The target is a cyanobacterial protein containing a 2Fe-2S iron-sulfur cluster binding domain. Its site is made mostly of loops, and the binder is an antibody Fv.

Target sequence: MKTYQIELLNRSQQVITVAEDQFILDGAEAVGLRLPVGCRYGACVTCAARLIVGEVAQPQAVALKPAQVALGYVLLCVAYPRADCQFEVGLESQKDLYVNPFKGSAGHLSSRIGASDGDSK

Starting design: VH: DVQLVESGGGLVQPGGSRKLSCAASGFTFSDYIMHWVRQAPEMGLEWVAYIMQDGYGKYYGDTVKGRFTISRDNPKNTLFLQMTSLRSEDTAMYYCARLRILRDDLIPALDYWGQGTSVTVSS VL: NIMLTQSPSSLAVSAGERVTMSCKSTQSLFASNFGKHFLAWYQQKPGQSPKLLIYWGSTRYSGVPDRFTGSGSGTDFTLTINSVQPEDLAVYYCHQPSQGTTFGGGTKLEIK

Computed backbone of the complex, before any changes:
């Protein structure tokens, strides 16, 4: 089983080890870290953190809009690591999460033609 | 045509074990978070556990933590609840239910419930 | 965990009357990224499993008659039945799926 090193830049640069099939939040809680948590299934943004370096998979992060993902937001409660990562965590990392989109209320994306997102079946 | 059918209930002695099953059909089972909710006789609803779509995230109510294990077999469209160290207060109707969390259709609620299977823990 | 308190625990009304029941949470259920509240209502008729009535605080689930209305915000929520029908005899539960997944204690509705 492959594991990755997850560094929490604003928690005294603490490093935790998280498996590729383990949610990052669960890994943090296993070592006694207390991070923001809400629904745990990707329908809220309470567990959001900012990814500075690295890569995650978060197909269940349905509460994040594409613009928020582009700013580096990750829902730690439903995110698997895919590389060694550096995060800013906690409520203080969420300042830009609620920035108004430049689009109107219909904020739909033009679908990326050919994108494989596995959203059914 | 959505169906959830629980089975595996019955009479069990205190300290015993029982495994409940919930067979799903009429929808893409692996796209849904699945819950167990129980209802003791003449009582309200109590959440027991839920399991994430891929089966890795598992979460439990405080009254069952350490004694019950939720699991799923996505190829077989089946949800399970393994119960151990059963007590009289575990006597209840056990329901499975799905949480409708889809990227294009987010309903944060349990939109389909099975008919339930009864577990009675009695000496 | 967020606790939900429903009131009254029971009530009885005549068919055609308006009914209101309350659900209060110990913490706000507001989902700021959606502009809605994590609050659902279920109906459980005698001998049946629960059925979803309302989600997101005020959105009627498909097939639910429009006499059922969910309202409220923050920590205070209301289910209203505008003109009660005999088939509305049930226990009504509120539910929050936002933190710790909890149900209210229920409100039993009887028809005189």
């Amino acid at each position: 089983m492959k594991t990755y090193q997850i560094e929490l830049l604003n928690r005294s640069q603490q490093v935790i080890t998280v498996a590729e099939d383990q949610f990052i939040l669960d890994g943090a809680e296993a070592v006694g870290l207390r991070l923001p948590v809400g629904c745990r299934y990707g329908a809220c943004v309470t567990c959001a953190a900012r990814l500075i370096v690295g890569e995650v998979a978060q197909p269940q992060a349905v509460a994040l809009k594409p613009a928020q993902v582009a700013l580096g937001y990750v829902l730690l409660c439903v995110a698997y690591p895919r590389a060694d990562c550096q995060f800013e965590v906690g409520l203080e990392s969420q300042k830009d999460l609620y920035v108004n989109p430049f689009k109107g209320s219909a904020g739909h994306l033009s679908s990326r033609i050919g994108a494989s997102d596995g959203d059914s079946k | 045509d959505v169906q959830l059918v629980e089975s595996g209930g019955g009479l069990v002695q205190p300290g015993g074990s029982r495994k409940l099953s919930c067979a799903a059909s009429g929808f893409t089972f692996s796209d849904y978070i699945m819950h167990w909710v129980r209802q003791a006789p003449e009582m309200g609803l109590e959440w027991v556990a839920y399991i994430m779509q891929d089966g890795y995230g598992k979460y439990y109510g405080d009254t069952v933590k350490g004694r019950f294990t939720i699991s799923r077999d996505n190829p077989k469209n089946t949800l399970f609840l393994q119960m151990t160290s059963l007590r009289s207060e575990d006597t209840a109707m056990y329901y499975c239910a799905r949480l409708r969390i889809l990227r294009d259709d987010l309903i944060p609620a349990l939109d389909y419930w099975g008919q339930g299977t009864s577990v009675t823990v009695s000496s | 965990n967020i606790m939900l308190t429903q009131s009254p625990s029971s009530l009885a009304v005549s068919a055609g009357e308006r009914v209101t029941m309350s659900c209060k949470s110990t913490q706000s259920l507001f989902a700021s990224n959606f502009g809605k509240h994590f609050l659902a209502w279920y109906q459980q008729k005698p001998g049946q499993s629960p059925k979803l009535l309302i989600y997101w605080g005020s959105t009627r689930y498909s097939g639910v008659p429009d006499r059922f209305t969910g309202s409220g915000s923050g920590t205070d929520f209301t289910l209203t039945i505008n003109s009660v029908q005999p088939e509305d005899l049930a226990v009504y539960y509120c539910h929050q799926p936002s933190q710790g997944t909890t149900f209210g204690g229920g409100t039993k509705l009887e028809i005189k």

H: and L: mark the binder's heavy and light chains, each numbered sequentially rather than by an antibody scheme. Target residues have no prefix. At the start, several heavy-chain side chains gather around Y41, while the light chain's CDR-L1 loop meets A43, C44, V45 and A63.

Every structure and shift in binding here is computed, not measured. Each step modifies the working design, the best so far, and is judged against it.

## Step 1: H:Q53G

Problem: H:Q53, in CDR-H2, rests against Q60. Would you keep H:Q53G or drop it?

Solution: Drop it; predicted binding suffers badly. No reliable pose emerges, so contacts cannot explain the loss. Glycine may cost both the Q60 contact and some loop rigidity.

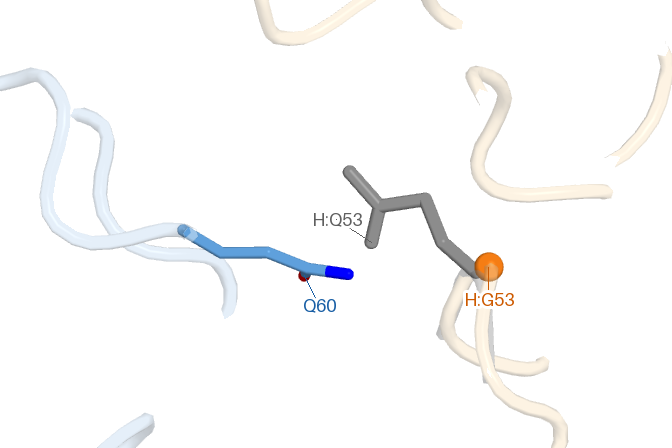
H:Q53G beside Q60, with the old side chain gray, the new residue orange and the target blue. Throughout, dashed lines are the polar contacts of just the one model drawn; only those that persist from model to model count as bonds in the text.

## Step 2: L:N33Q and L:F34Y

Problem: In CDR-L1, L:N33 touches V45 and L:F34 touches A63. We need a binder at least as good as the working design. Does L:N33Q with L:F34Y clear that bar?

Solution: Yes, it is predicted to surpass it, and both changes carry forward. L:Q33 keeps V45, reaches Y98, and hydrogen-bonds to Q68 and the A63 backbone. L:Y34 lies against A43 and A63 and bonds to the A43 backbone, while H:Y50 loses contact with Y41. Longer reach and an added hydroxyl probably suit these loops' available backbone groups, though neither change is tested alone.

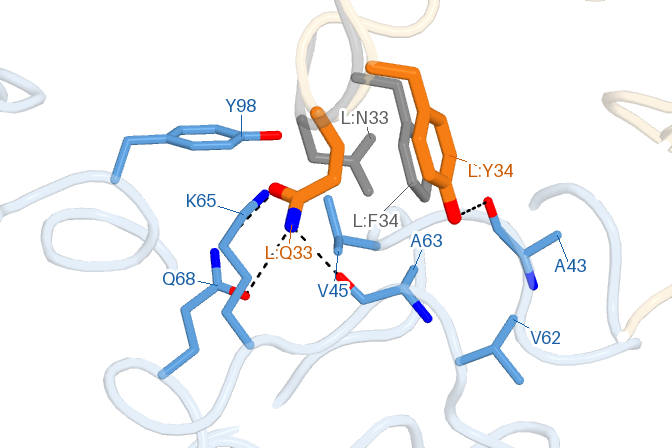
L:N33Q and L:F34Y among A43, V45, A63, Q68 and Y98.

## Step 3: L:P97V

Problem: L:P97, in CDR-L3, hydrogen-bonds to Y41 through its backbone. Does L:P97V loosen the binder's hold?

Solution: No, the modelled hold becomes firmer, and valine joins the working design. It trades that bond for packing against Y41. H:Y50 regains Y41 too, although L:Q99 loses G38. A snugger nonpolar surround for the ring may explain the gain.

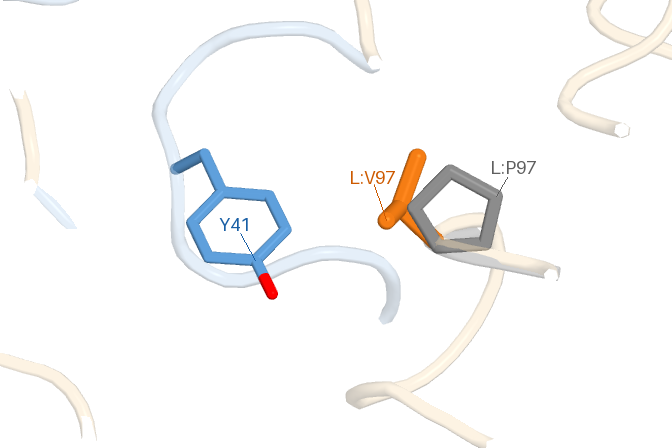
L:P97V next to Y41.

## Step 4: L:Q33G

Problem: L:Q33 now hydrogen-bonds to the A63 backbone. Judge L:Q33G: does binding drop?

Solution: Yes, predicted binding drops, so glutamine stays. Glycine only grazes K65 and Y98, and neighbouring L:Y34 loses both its bond and its packing with A43. Glutamine seems to help position its neighbour as well as grip the target.

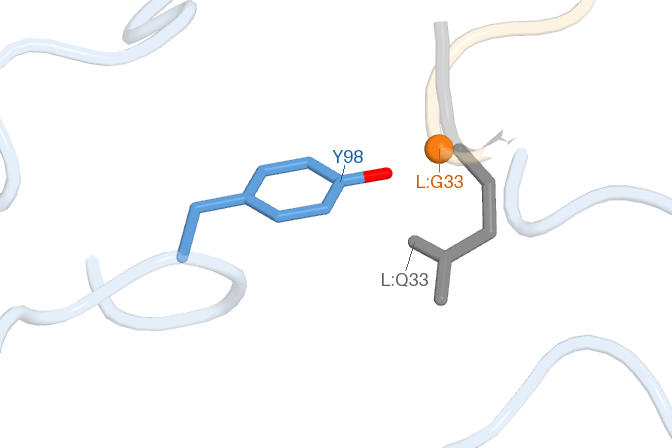
L:Q33G near Y98, with the old binder overlaid on the new pose.

## Step 5: H:Y59D and L:Y34F

Problem: H:Y59, in CDR-H2, hydrogen-bonds to D26 on a target helix. L:Y34 bonds to the A43 backbone and touches A43 and A63. Would you keep or drop H:Y59D with L:Y34F?

Solution: Drop the pair; computed binding suffers. H:D59 finds no lasting contact, and L:F34 keeps only A63, though L:Q33 picks up V45. Both tyrosines' hydrogen bonds are gone, and aspartate may be repelled by D26. Either change could be responsible.

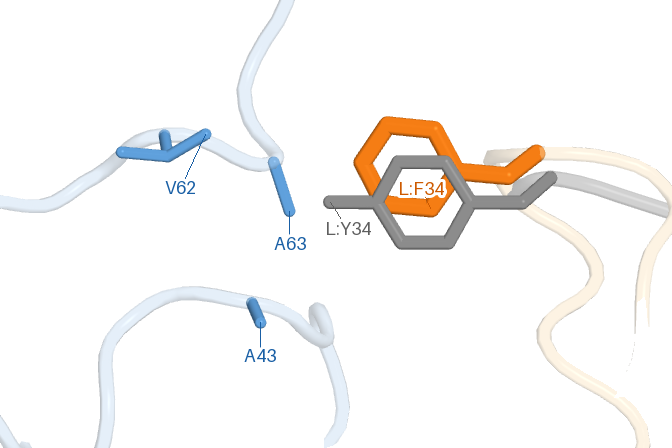
L:Y34F with A43, V62 and A63.

## Step 6: H:L106I

Problem: H:L106, in CDR-H3, only brushes A43 in the working design. Is H:L106I at least as good?

Solution: Yes, it roughly matches in predicted binding, but with no clear gain, leucine stays. Isoleucine meets V62 while L:F38 loses A43, so the effects may cancel.

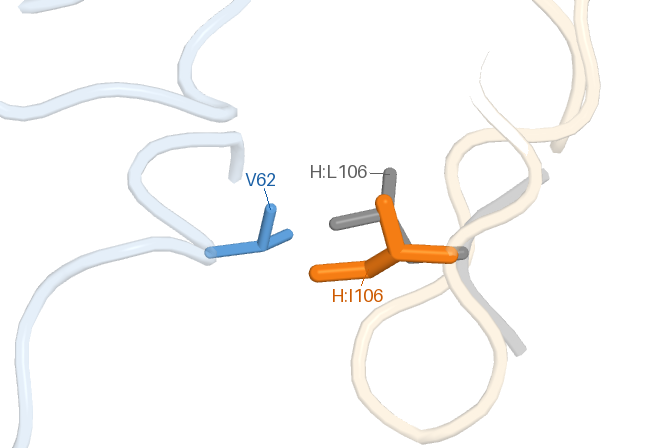
H:L106I beside V62, with the old binder superimposed on the new pose.

## Step 7: H:G57I and L:S98H

Problem: H:G57, in CDR-H2, scarcely reaches F23. L:S98, in CDR-L3, shares a backbone-to-backbone hydrogen bond with C39. Do H:G57I and L:S98H together reduce the hold?

Solution: Yes, the predicted hold is greatly reduced, and both are discarded. H:I57 settles against F23 and H:D54 against Y80, but L:H98 merely skims G38 and C39. Extra packing apparently cannot repay the lost backbone bond, although bulk at either position could also distort a loop.

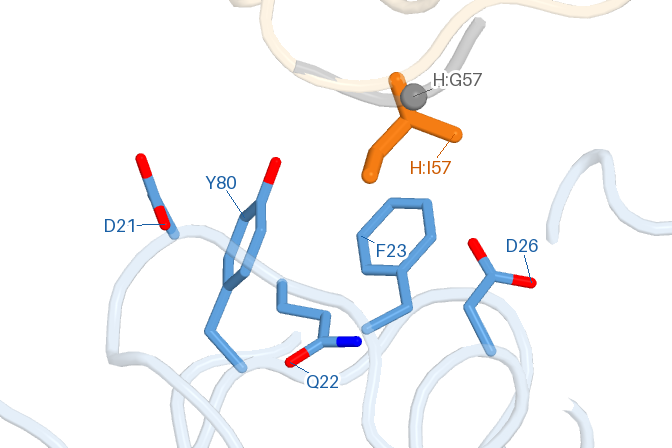
H:G57I near D21, F23, D26 and Y80.

## Step 8: L:S32N and L:Y34K

Problem: In CDR-L1, L:S32 lightly touches Y98, while L:Y34 holds its bond to the A43 backbone and its packing with A43 and A63. Judge L:S32N with L:Y34K: does binding fall?

Solution: Yes, it falls in the prediction, and neither is kept. L:N32 presses against Y98, and L:K34 leaves A43 and A63 for D117. H:L106 gains A43 and L:Q33 gains V45. Losing tyrosine's anchor is a plausible cause, but the pairing leaves that open.

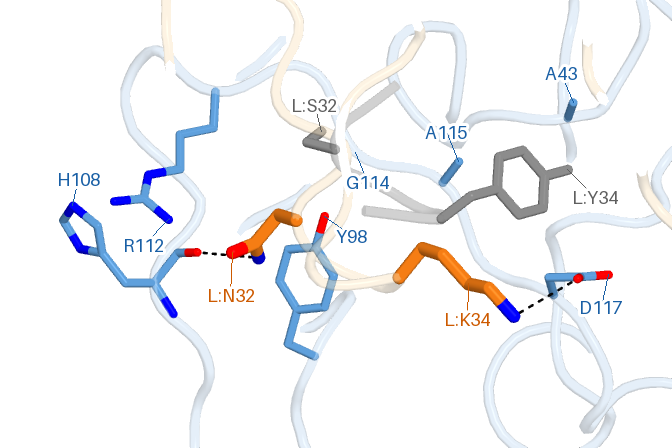
L:S32N and L:Y34K with A43, Y98 and D117.

## Step 9: H:I33Y and L:Y34V

Problem: H:I33, in CDR-H1, sits against Y41, and L:Y34 still engages A43 and A63. Is H:I33Y with L:Y34V one to keep or drop?

Solution: Drop it; binding is expected to suffer severely. The pose is too uncertain for contacts to be read. Tyrosine might crowd Y41, and valine has no hydroxyl to offer A43, but these are chemical guesses.

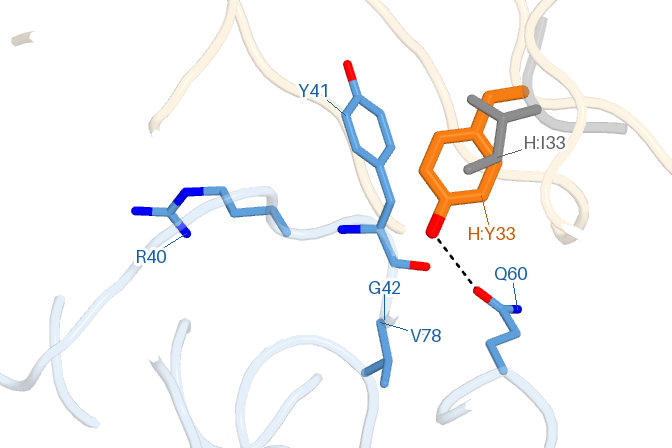
H:I33Y among R40, Y41, Q60 and V78.

## Step 10: H:Q53K and L:V97I

Problem: H:Q53 leans on Q60, and L:V97 on Y41. Does H:Q53K with L:V97I meet the working design's standard?

Solution: Yes, it exceeds it in predicted binding, and both changes carry forward. H:K53 still touches Q60 and now hydrogen-bonds to it through its own backbone. H:D54 also bonds to Q60. L:I97 stays on Y41, where H:H35 joins it. The gain may reflect a better-seated CDR-H2, a fuller pocket around Y41, or both.

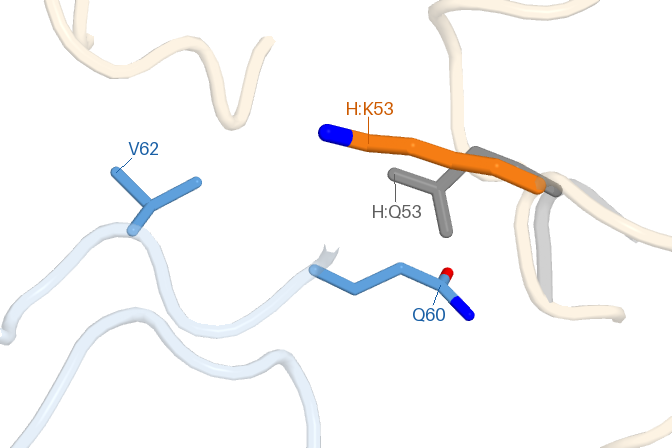
H:Q53K beside Q60 and V62.

## Step 11: H:Y59H and H:L99S

Problem: H:Y59 bonds to D26, while H:L99, in CDR-H3, lines the Y41 pocket. Do H:Y59H and H:L99S weaken the hold?

Solution: Yes, the modelled hold is far weaker, so neither stays. H:H59 lies against R40 without the D26 bond, and H:S99 makes no stable contact. Other contacts rearrange, with H:I101 gaining Y41 and H:H35 losing it. Histidine may be too short for D26, and serine too small and polar for the pocket.

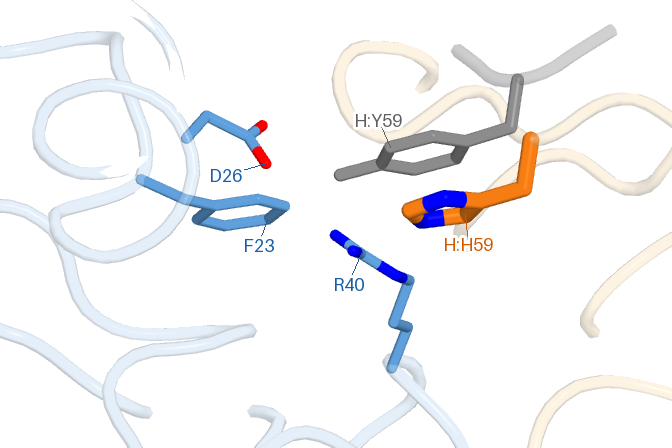
H:Y59H with F23, D26 and R40.

## Step 12: H:D54P and H:Y59N

Problem: In CDR-H2, H:D54 hydrogen-bonds to Q60 and Y80, and H:Y59 to D26. Judge H:D54P with H:Y59N: does binding drop?

Solution: Yes, computed binding drops steeply, and the working design stands. H:P54 only grazes Y80, and H:N59 hardly reaches R40. In CDR-H3, H:I101 loses V62 and H:R103 loses its bond to the L64 backbone. Stripping these polar anchors probably unsettles the wider interface.

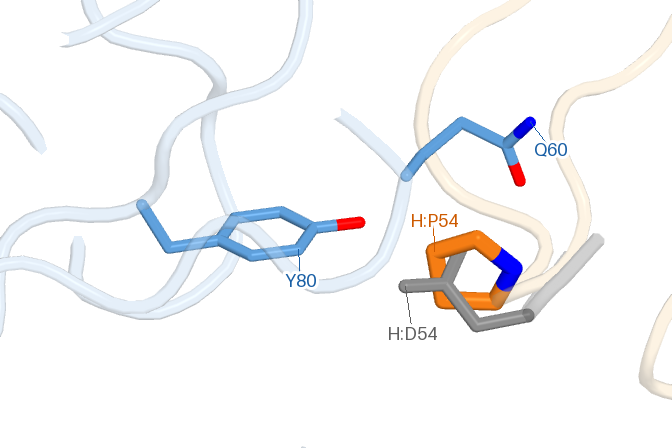
H:D54P near Q60 and Y80.

## Step 13: H:Y50R and H:M52L

Problem: Also in CDR-H2, H:Y50 flanks Y41, and H:M52 spans F23, Y41 and Q60. Would you keep H:Y50R with H:M52L?

Solution: Drop the pair; predicted binding suffers heavily. H:R50 retains Y41 and bonds to the C39 backbone, while H:L52 keeps F23 and Y41 but misses Q60. Despite some new packing elsewhere, H:H35 and L:G100 lose Y41, and H:Y59 loses D26. A new charge or a branched side chain may fit this pocket poorly.

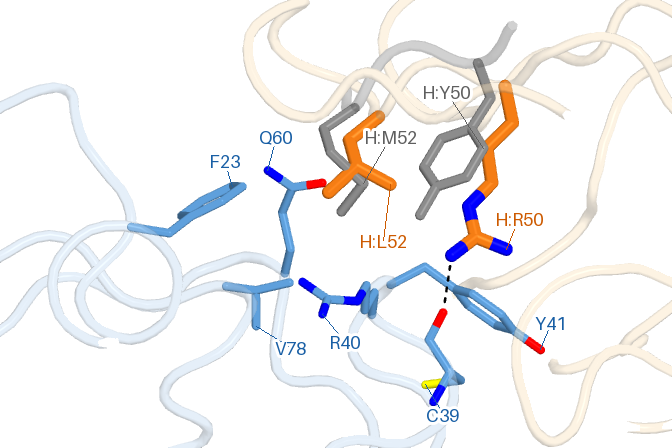
H:Y50R and H:M52L among F23, C39, Y41 and Q60.

## Step 14: H:L99M

Problem: H:L99 rests against Y41. Does H:L99M clear the bar set by the working design?

Solution: No, its predicted binding falls short, so leucine stays. Methionine still touches Y41, H:I101 moves from V62 to Y41, and H:Y50 bonds to the C39 backbone. However, H:H35 loses Y41, and H:Y59 swaps its D26 bond for contact with R40. Leucine's shape seems to matter as well as its nonpolar character.

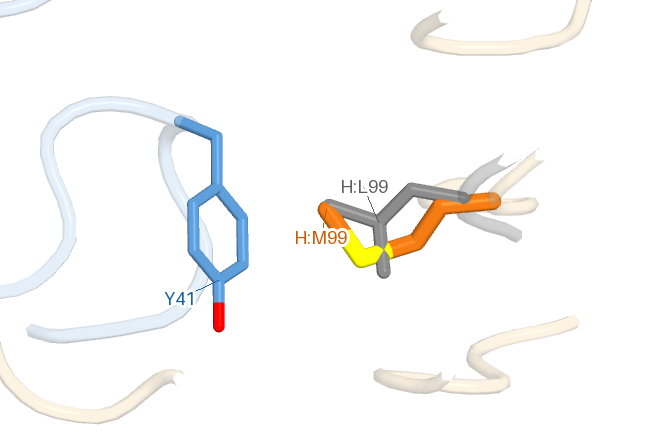
H:L99M beside Y41, with the old binder overlaid on the new pose.

## What this target wants

The best design comes from step 10. It carries H:Q53K, L:N33Q, L:F34Y and L:P97I, and is predicted to bind far better than the start.

Final design: VH: DVQLVESGGGLVQPGGSRKLSCAASGFTFSDYIMHWVRQAPEMGLEWVAYIMKDGYGKYYGDTVKGRFTISRDNPKNTLFLQMTSLRSEDTAMYYCARLRILRDDLIPALDYWGQGTSVTVSS VL: NIMLTQSPSSLAVSAGERVTMSCKSTQSLFASQYGKHFLAWYQQKPGQSPKLLIYWGSTRYSGVPDRFTGSGSGTDFTLTINSVQPEDLAVYYCHQISQGTTFGGGTKLEIK

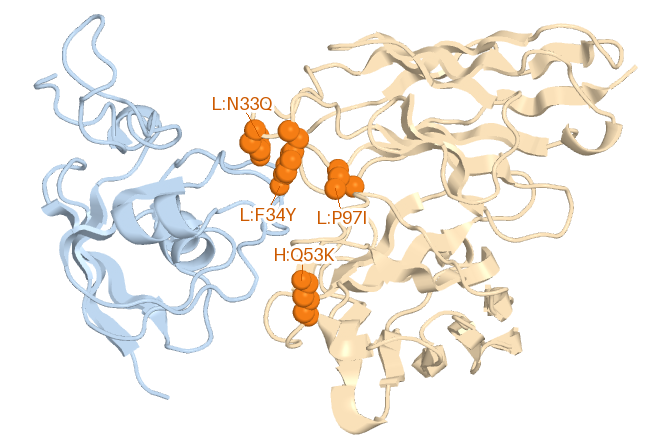
The whole final complex, with the target pale blue, the binder pale orange and side chains that differ from the start as orange spheres.

The predictions favor a close, largely nonpolar pocket around Y41, built from H:I33, H:H35, H:Y50, H:M52, H:L99 and a branched aliphatic residue at L:97. Around it, they favor hydrogen bonds: H:Y59 to D26, H:D54 to Q60 and Y80, and the H:K53 backbone to Q60. The target's loop backbone offers further holds, taken by L:Y34 at A43, L:S98 at C39, and H:R103 at A61, V62 and L64. A long polar side chain suits L:33, while H:106 accepts leucine or isoleucine.

They disfavor glycine at H:53 or L:33 and methionine at H:99. With less certainty, because the evidence comes from paired changes, they also argue against replacing the tyrosines at H:59 and L:34 or the aspartate at H:54, enlarging H:G57 or L:S98, and bringing charge or another large ring into the Y41 pocket.